# A minibinder against a SocA-like Panacea domain protein

Let's begin with a tryptophan. It sat on a helix of our target, an antitoxin SocA-like Panacea domain-containing protein from Pseudomonadota, with arginines and aspartates around its broad aromatic ring. Facing it was a helical minibinder of 67 residues. Nothing here was measured: every structure was modelled, and every outcome came from comparing predicted interfaces.

The target sequence: MFSEHKVSQMAGYFLSLCEGNSMPHLKLMKLLYLADRKSLDEYGFPISGDSVVAMPHGPVLSMTLDFINGAAKSSSGGWESWISDRSNHRVSLRSSSHTRGDFDELSDIDIDILDEIWIQFKDMGRWDIRDYTHDNCPEWEDPKGSSMPIPFRKIFEALGKSRQEAVALEARIEDEVAIEGVFARL

The starting binder: MKRYVAMFSEDMSSEERIDILELILDEAEEEGEKEIAERVKYIINKYDEGDEEVALEALRELIESLQ

The predicted pose of the binder on its target:
Amino acid sequence: MFSEHKVSQMAGYFLSLCEGNSMPHLKLMKLLYLADRKSLDEYGFPISGDSVVAMPHGPVLSMTLDFINGAAKSSSGGWESWISDRSNHRVSLRSSSHTRGDFDELSDIDIDILDEIWIQFKDMGRWDIRDYTHDNCPEWEDPKGSSMPIPFRKIFEALGKSRQEAVALEARIEDEVAIEGVFARL
Amino acid sequence: MKRYVAMFSEDMSSEERIDILELILDEAEEEGEKEIAERVKYIINKYDEGDEEVALEALRELIESLQ
């Protein structure tokens, strides 16, 4: 299930690693997608719980994109508490002073994934990381000026799972969302 | 490409230059002009790194080559 608080802290964590606590929003979106992709590869679940959409400039996290664009209403302690409004193609961390304990929605495993993604991509420019997703994410197909959903089974297949394994892994994610929905209503 | 070259001026901010550079990048990628696209991405990267003098020099070379 999508967690605004969790993805806000993922974004805040990446921004805290930047000089000036700021980066191009295109780069941030690609780091967030690649972090969820790595979590899918290693653990079978996305960190953010977001769904994936193919856009002309690569895969994006669907609900997260609405927050980056200022098109979604933020909850208390969510996106707008962590991330500035987009300005000059960049986003910034609202507070410059954070400790590990402030990222209380992120497990130690989540942080390890974010660190690995940062190490791999920190020196890539915004268009270089976009090109990386075009070249290295076979789940992405150019939607030719529109958008198209990327189901988790396509991501698992791209990560090397068989079709049968990918369908089963996708079903496991769907079952976890259904279980979380039941507990949220209690 | 020539239509975007005329949009540059000496008094522009780096952010304004990046806006125009992204228009050039979109056209270069649409037309399959890979060398221009790579030069544009290099310039944007240098602005992002704070290497404004390097970025401006590369931009001037790009503008000259597109005229």
């Amino acid at each position: 299930m999508f967690s605004e608080h969790k993805v806000s802290q993922m974004a805040g964590y990446f921004l805290s690693l930047c000089e000036g606590n700021s980066m191009p929003h295109l780069k941030l979106m690609k780091l967030l997608y690649l972090a969820d992709r790595k979590s899918l590869d290693e653990y079978g679940f996305p960190i953010s719980g977001d769904s994936v959409v193919a856009m002309p400039h690569g895969p994006v996290l669907s609900m997260t994109l609405d927050f980056i664009n200022g098109a979604a209403k933020s909850s208390s302690g969510g996106w707008e508490s962590w991330i500035s409004d987009r300005s000059n193609h960049r986003v910034s961390l609202r507070s410059s002073s954070h400790t590990r304990g402030d990222f209380d929605e992120l497990s130690d495993i989540d942080i390890d994934i974010l660190d690995e993604i940062w190490i791999q991509f920190k020196d890539m420019g915004r268009w270089d990381i976009r090109d990386y997703t075009h070249d290295n994410c076979p789940e992405w197909e150019d939607p030719k000026g529109s958008s198209m959903p990327i189901p988790f089974r396509k991501i698992f297949e791209a990560l090397g799972k068989s079709r049968q394994e990918a369908v089963a892994l996708e079903a496991r994610i769907e079952d976890e969302v259904a279980i979380e929905g039941v507990f949220a209503r209690l | 490409m020539k239509r975007y070259v005329a949009m540059f001026s000496e008094d522009m901010s780096s952010e304004e230059r990046i806006d125009i550079l992204e228009l050039i990048l979109d056209e270069a990628e649409e037309e399959g002009e890979k060398e221009i696209a790579e030069r544009v991405k290099y310039i944007i990267n240098k602005y992002d790194e704070g290497d404004e003098e390097v970025a401006l020099e590369a931009l001037r070379e790009l503008i000259e080559s597109l005229q």

That tryptophan was W127, and the binder met it with E22 and L25 from helix 2 and K41 from helix 3. Around it, the binder's E22, E29, K41 and D48 formed salt bridges, while N45 hydrogen-bonded to the target's D128. Further along the site, the binder's E15 and D19 reached a target loop carrying N88 and H89.

Each step mutated the template, meaning the best design up to that point, and was judged against it.

## Step 1: D19R and L25W

The predicted effect of D19R with L25W was unfavorable for binding. On helix 2, D19 had hydrogen-bonded to the target's H89, and L25 had rested against W127. The variant could not be placed with confidence. Arginine reversed a charge and tryptophan added considerable bulk, so either might have disturbed the fit.

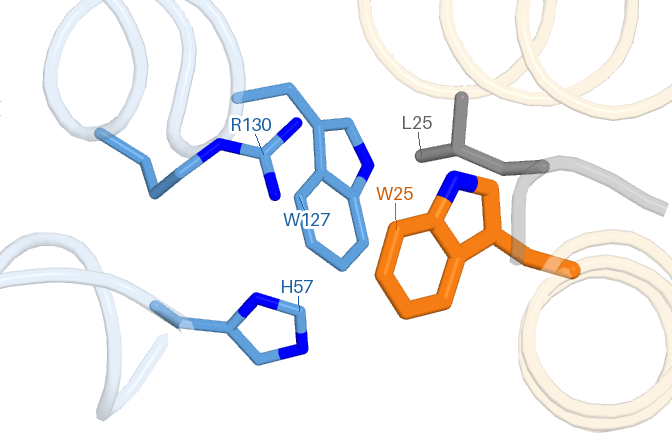
L25W near the target's H57, W127 and R130, with the old side chain in gray, the new one in orange and target residues in blue. Dashes in these pictures mark polar contacts in a single prediction; the text goes by what most predictions agree on, which may be fewer bonds.

## Step 2: D19S and N45S

Within the binder, D19S and N45S decreased the predicted affinity. Both shortened a hydrogen-bonding side chain, one facing the target's H89 and the other, on helix 3, facing D128. No reliable binding mode emerged. Serine can hydrogen-bond too, but perhaps it lacked the reach.

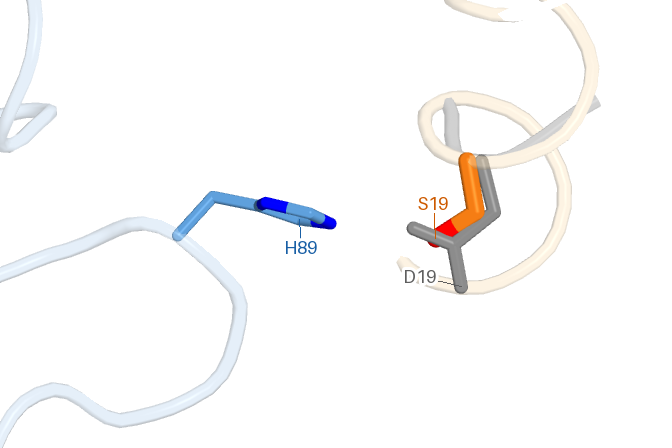
D19S beside the target's H89.

## Step 3: D26F and A55G

The variant with D26F and A55G was a keeper, predicted to bind far better, and it became the template. D26 on helix 2 had only grazed the target's H57, whereas F26 lay against both H57 and W127. An aromatic ring suits such neighbors, since it covers their surfaces without the cost of burying a charge.

Elsewhere in the binder, E22 gained a hydrogen bond to W127 and K41 no longer sat close to the target's positive R130, although E38 came near the like-charged D128. Position 55, on helix 4, made no lasting contact before or after. Phenylalanine was thus the likelier cause, though it was not tested alone.

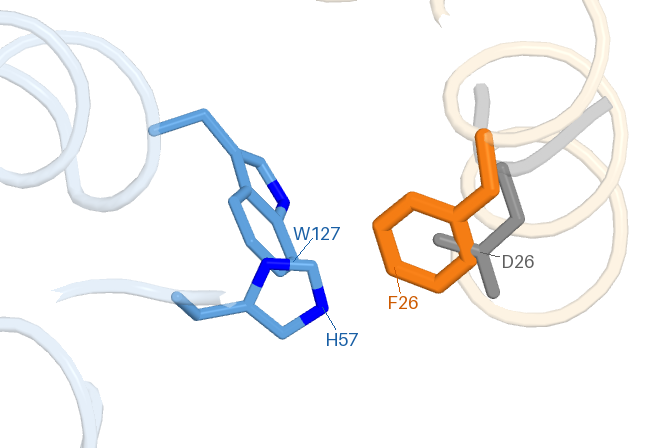
D26F with the target's H57 and W127.

## Step 4: E27D and V54A

After E27D and V54A, the modelled binder held the target far more loosely than the template did. Neither position, on helices 2 and 4 respectively, steadily touched the target in either design, so the contacts offered no explanation. Aspartate favors helices less than glutamate, and alanine fills less space than valine, which may have unsettled the binder's own fold.

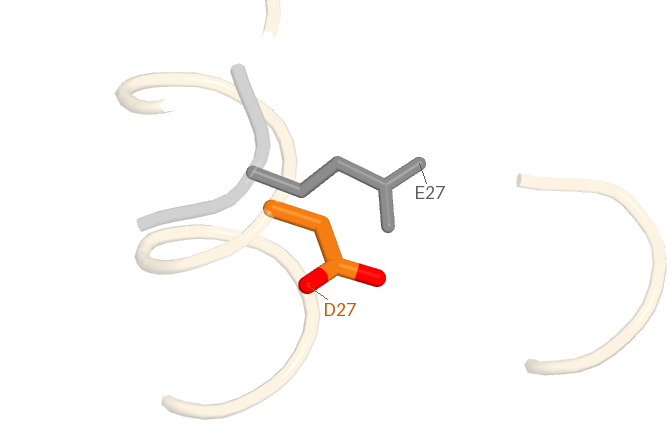
E27D, with no target residue near enough to draw.

## Step 5: M7Q and E35S

Predicted binding was severely impaired by M7Q and E35S. M7 on helix 1 and E35 on helix 3 had both lacked stable contact with the target, yet the variant had no trustworthy placement. The cause was unclear, although a polar replacement for methionine could have weakened packing within the binder.

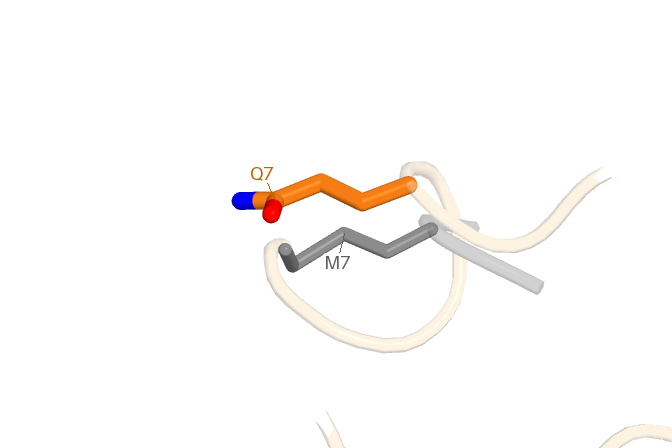
M7Q, with no target residue within drawing range.

## Step 6: E22T and D51E

The computed effect of E22T with D51E was favorable, and both mutations entered the template. On helix 2, E22 had formed a salt bridge with the target's R126, and had both hydrogen-bonded to and leaned on W127. T22 kept only the packing. Position 51, in a binder loop, stayed clear of the interface.

Notice that the design improved while giving up polar contacts. Exposed salt bridges often contribute little because water competes for them, and a compact threonine may have sat more comfortably against the ring. A contribution from D51E remained possible.

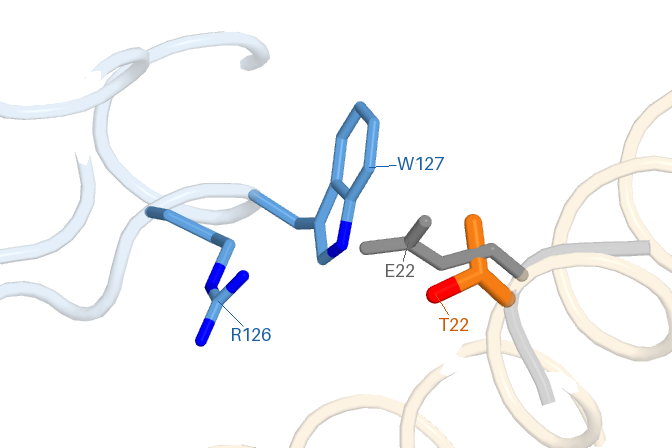
E22T next to the target's R126 and W127.

## Step 7: L25S and N45D

Together, L25S and N45D sharply decreased the expected affinity, leaving the binding mode uncertain. Serine removed most of the hydrophobic side chain that had met the target's W127. Aspartate replaced an amide that could donate a hydrogen bond to D128 with a charge likely to repel it. Either was a plausible cause.

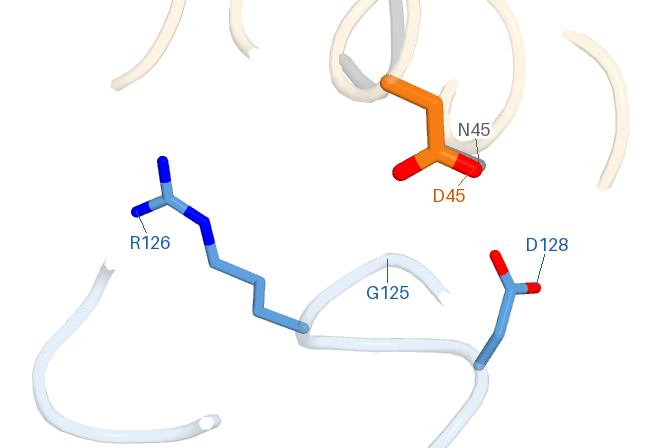
N45D laid onto the earlier design's pose, near the target's G125, R126 and D128.

## Step 8: L25M and E29K

The variant with L25M and E29K was dropped, as it was predicted to bind much worse. M25 still packed against the target's W127, as leucine had. Further along helix 2, E29 had paired with R130 while sitting near the negative D131. K29 reversed that arrangement, pairing with D131 and approaching the positive R130.

The trade looked even, so why the loss? Perhaps R130 was the more valuable partner, since the binder's K41 already engaged D131. The more flexible methionine could also have been a poorer fit.

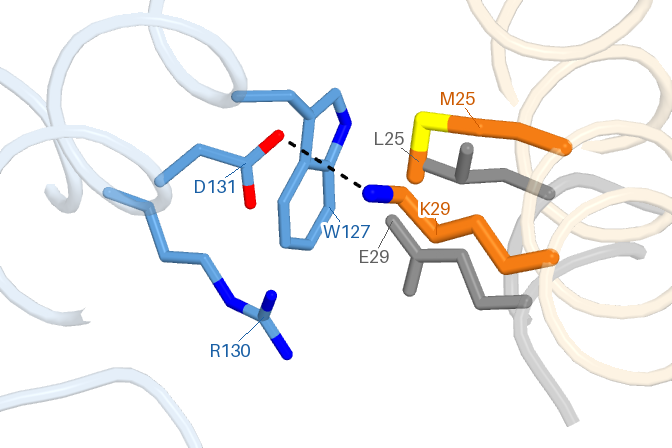
E29K and L25M with the target's W127, R130 and D131.

## Step 9: E15T and D48Q

After E15T and D48Q, the binder's predicted grip was far looser than the template's. E15 on helix 2 had lain against the target's N88, and D48 on helix 3 had formed salt bridges with R90 and R126. The variant found no dependable position. Threonine may have been too short, and neutral glutamine could not supply the charge that suited those arginines.

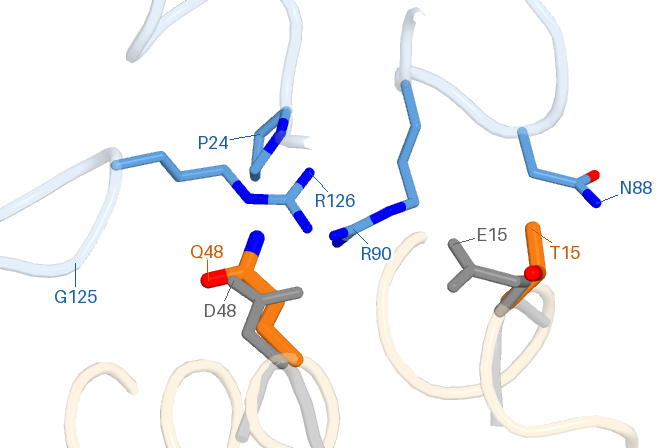
D48Q and E15T laid onto the earlier design's pose, with the target's P24, N88, R90, G125 and R126.

## Step 10: I18V and E31Q

Predicted binding improved with I18V and E31Q, and both were carried forward. Valine, like isoleucine before it, only brushed the target's R126, and position 31, also on helix 2, had no persistent contact. Nearby, the binder's E15 gained a hydrogen bond to N88. Trimming residue 18 might have let the helix settle differently, but the mutated residues' own contacts did not explain the gain.

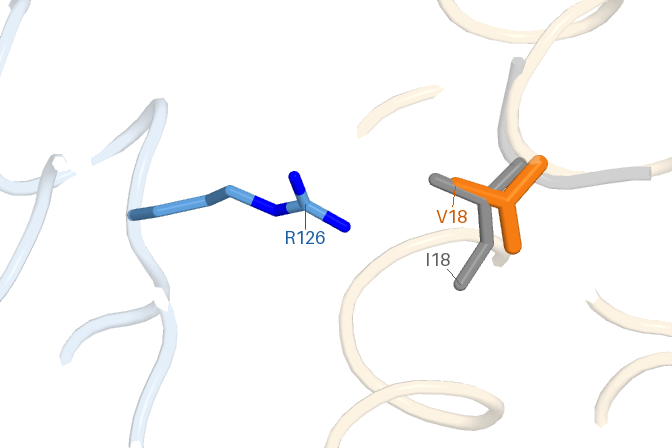
I18V beside the target's R126.

## Step 11: E29S and D48Q

The modelled effect of E29S with D48Q was strongly unfavorable. In this template, E29 paired with the target's R130 and D48 with R126 alone. With both acids neutralized, no convincing complex was predicted. This echoed steps 8 and 9 and suggested that these acids helped anchor the binder, though neither was ever changed by itself.

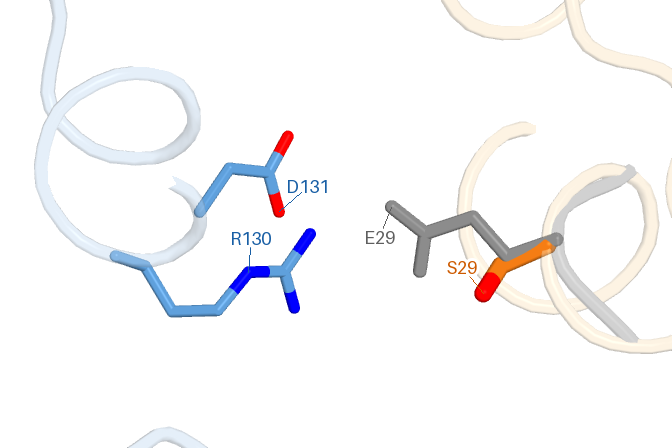
E29S laid onto the earlier design's pose, near the target's R130 and D131.

## Step 12: V18I and R39Q

V18I and R39Q decreased the binder's computed affinity. The restored isoleucine again barely reached the target's R126, and position 39 on helix 3 made no steady contact as either residue. The result agreed with a preference for valine at 18, but R39Q could equally have been responsible.

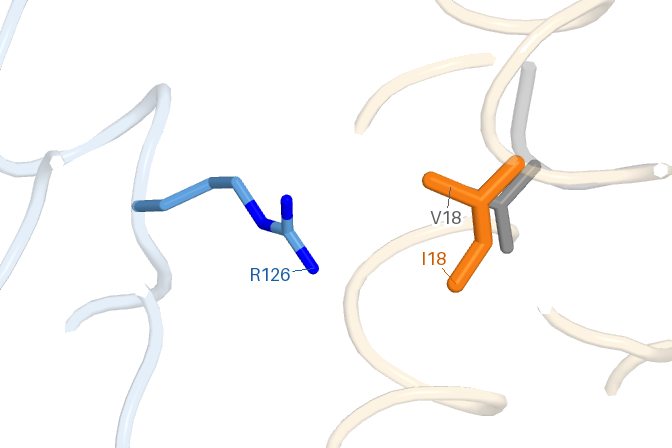
V18I near the target's R126.

## Step 13: M12Q and R17M

The variant with M12Q and R17M brought no real gain or loss in predicted binding, so the template stayed. Neither position, in a loop and on helix 2 respectively, engaged the target. The binder's E15 lost its hydrogen bond to N88 at no evident cost, which argued against that bond as the explanation for step 10.

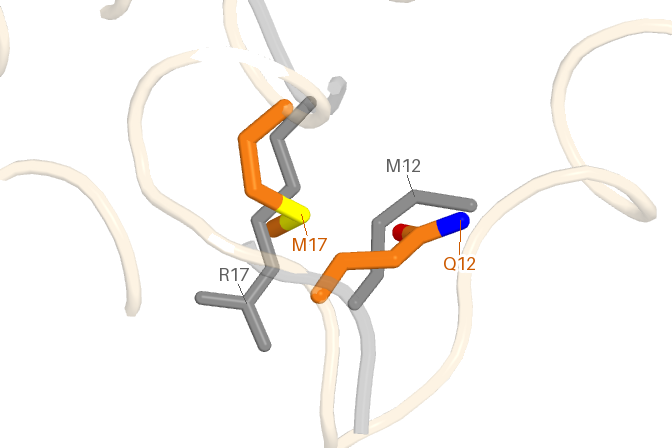
M12Q and R17M, with no target residue close enough to show.

## Step 14: K41Y and N45S

After K41Y and N45S, the binder was expected to hold on far more loosely, and its placement was unresolved. K41 had been doing double duty, laying its carbon chain against the target's W127 while its charged tip paired with D128 and D131. Tyrosine offered packing surface but no positive charge, and serine again put the hydrogen bond from position 45 to D128 at risk.

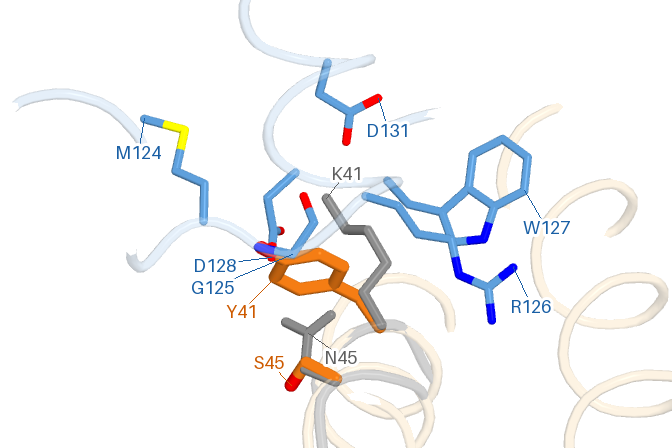
K41Y and N45S laid onto the earlier design's pose, with target residues including W127, D128 and D131.

## Step 15: K41R and N45R

Predicted binding was heavily impaired by K41R and N45R, with no credible binding geometry. On charge alone, arginines should have suited the target's D128 and D131. Their bulky ends, a helical turn apart, may instead have crowded the space that lysine and asparagine had filled, or been repelled by the target's own arginines.

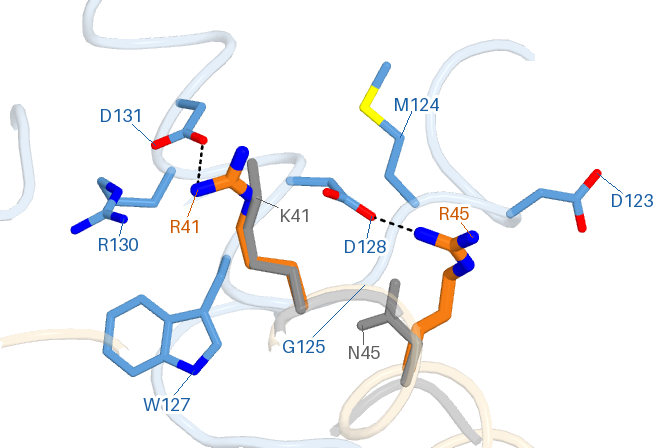
K41R and N45R with target residues including W127, D128, R130 and D131.

## What this target wants from a binder

The best design came from step 10 and carried I18V, E22T, D26F, E31Q, D51E and A55G. It was predicted to bind far better than the starting design, with a confidently modelled interface.

Its sequence: MKRYVAMFSEDMSSEERVDILTLILFEAEEQGEKEIAERVKYIINKYDEGEEEVGLEALRELIESLQ

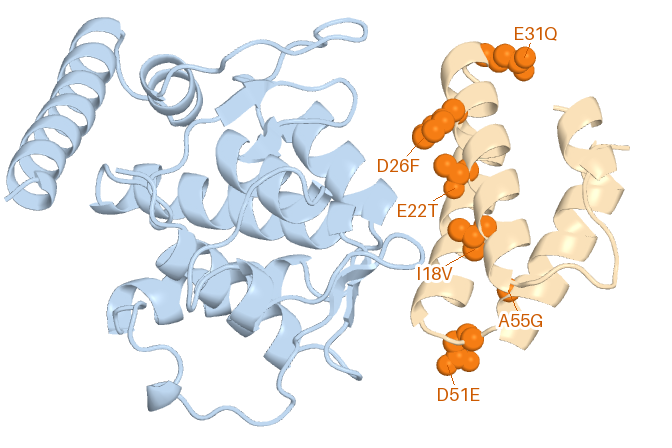
The final complex, with the target in pale blue, the binder in pale orange and side chains that differ from the start as orange spheres.

Above all, the predictions favored covering the target's W127 with nonpolar surface. The binder did this with T22, L25, F26, I44 and the stem of K41, and the aromatic ring at 26 also reached H57.

Around that center, they favored acids at binder positions 29 and 48 for the target's R130 and R126, lysine at 41 for D128 and D131, and asparagine at 45 for D128. At the target's loop, the binder kept E15 against N88 and D19 against H89. Some like charges were tolerated, as the binder's E38 remained near D128 and D131.

The predictions disfavored variants that replaced L25, K41 or N45, or that removed the acids at 15, 19, 29 or 48. They also disfavored some mutations away from the interface, so such positions should not be assumed free to change. Because mutations always came in pairs, each single-position preference remains an inference.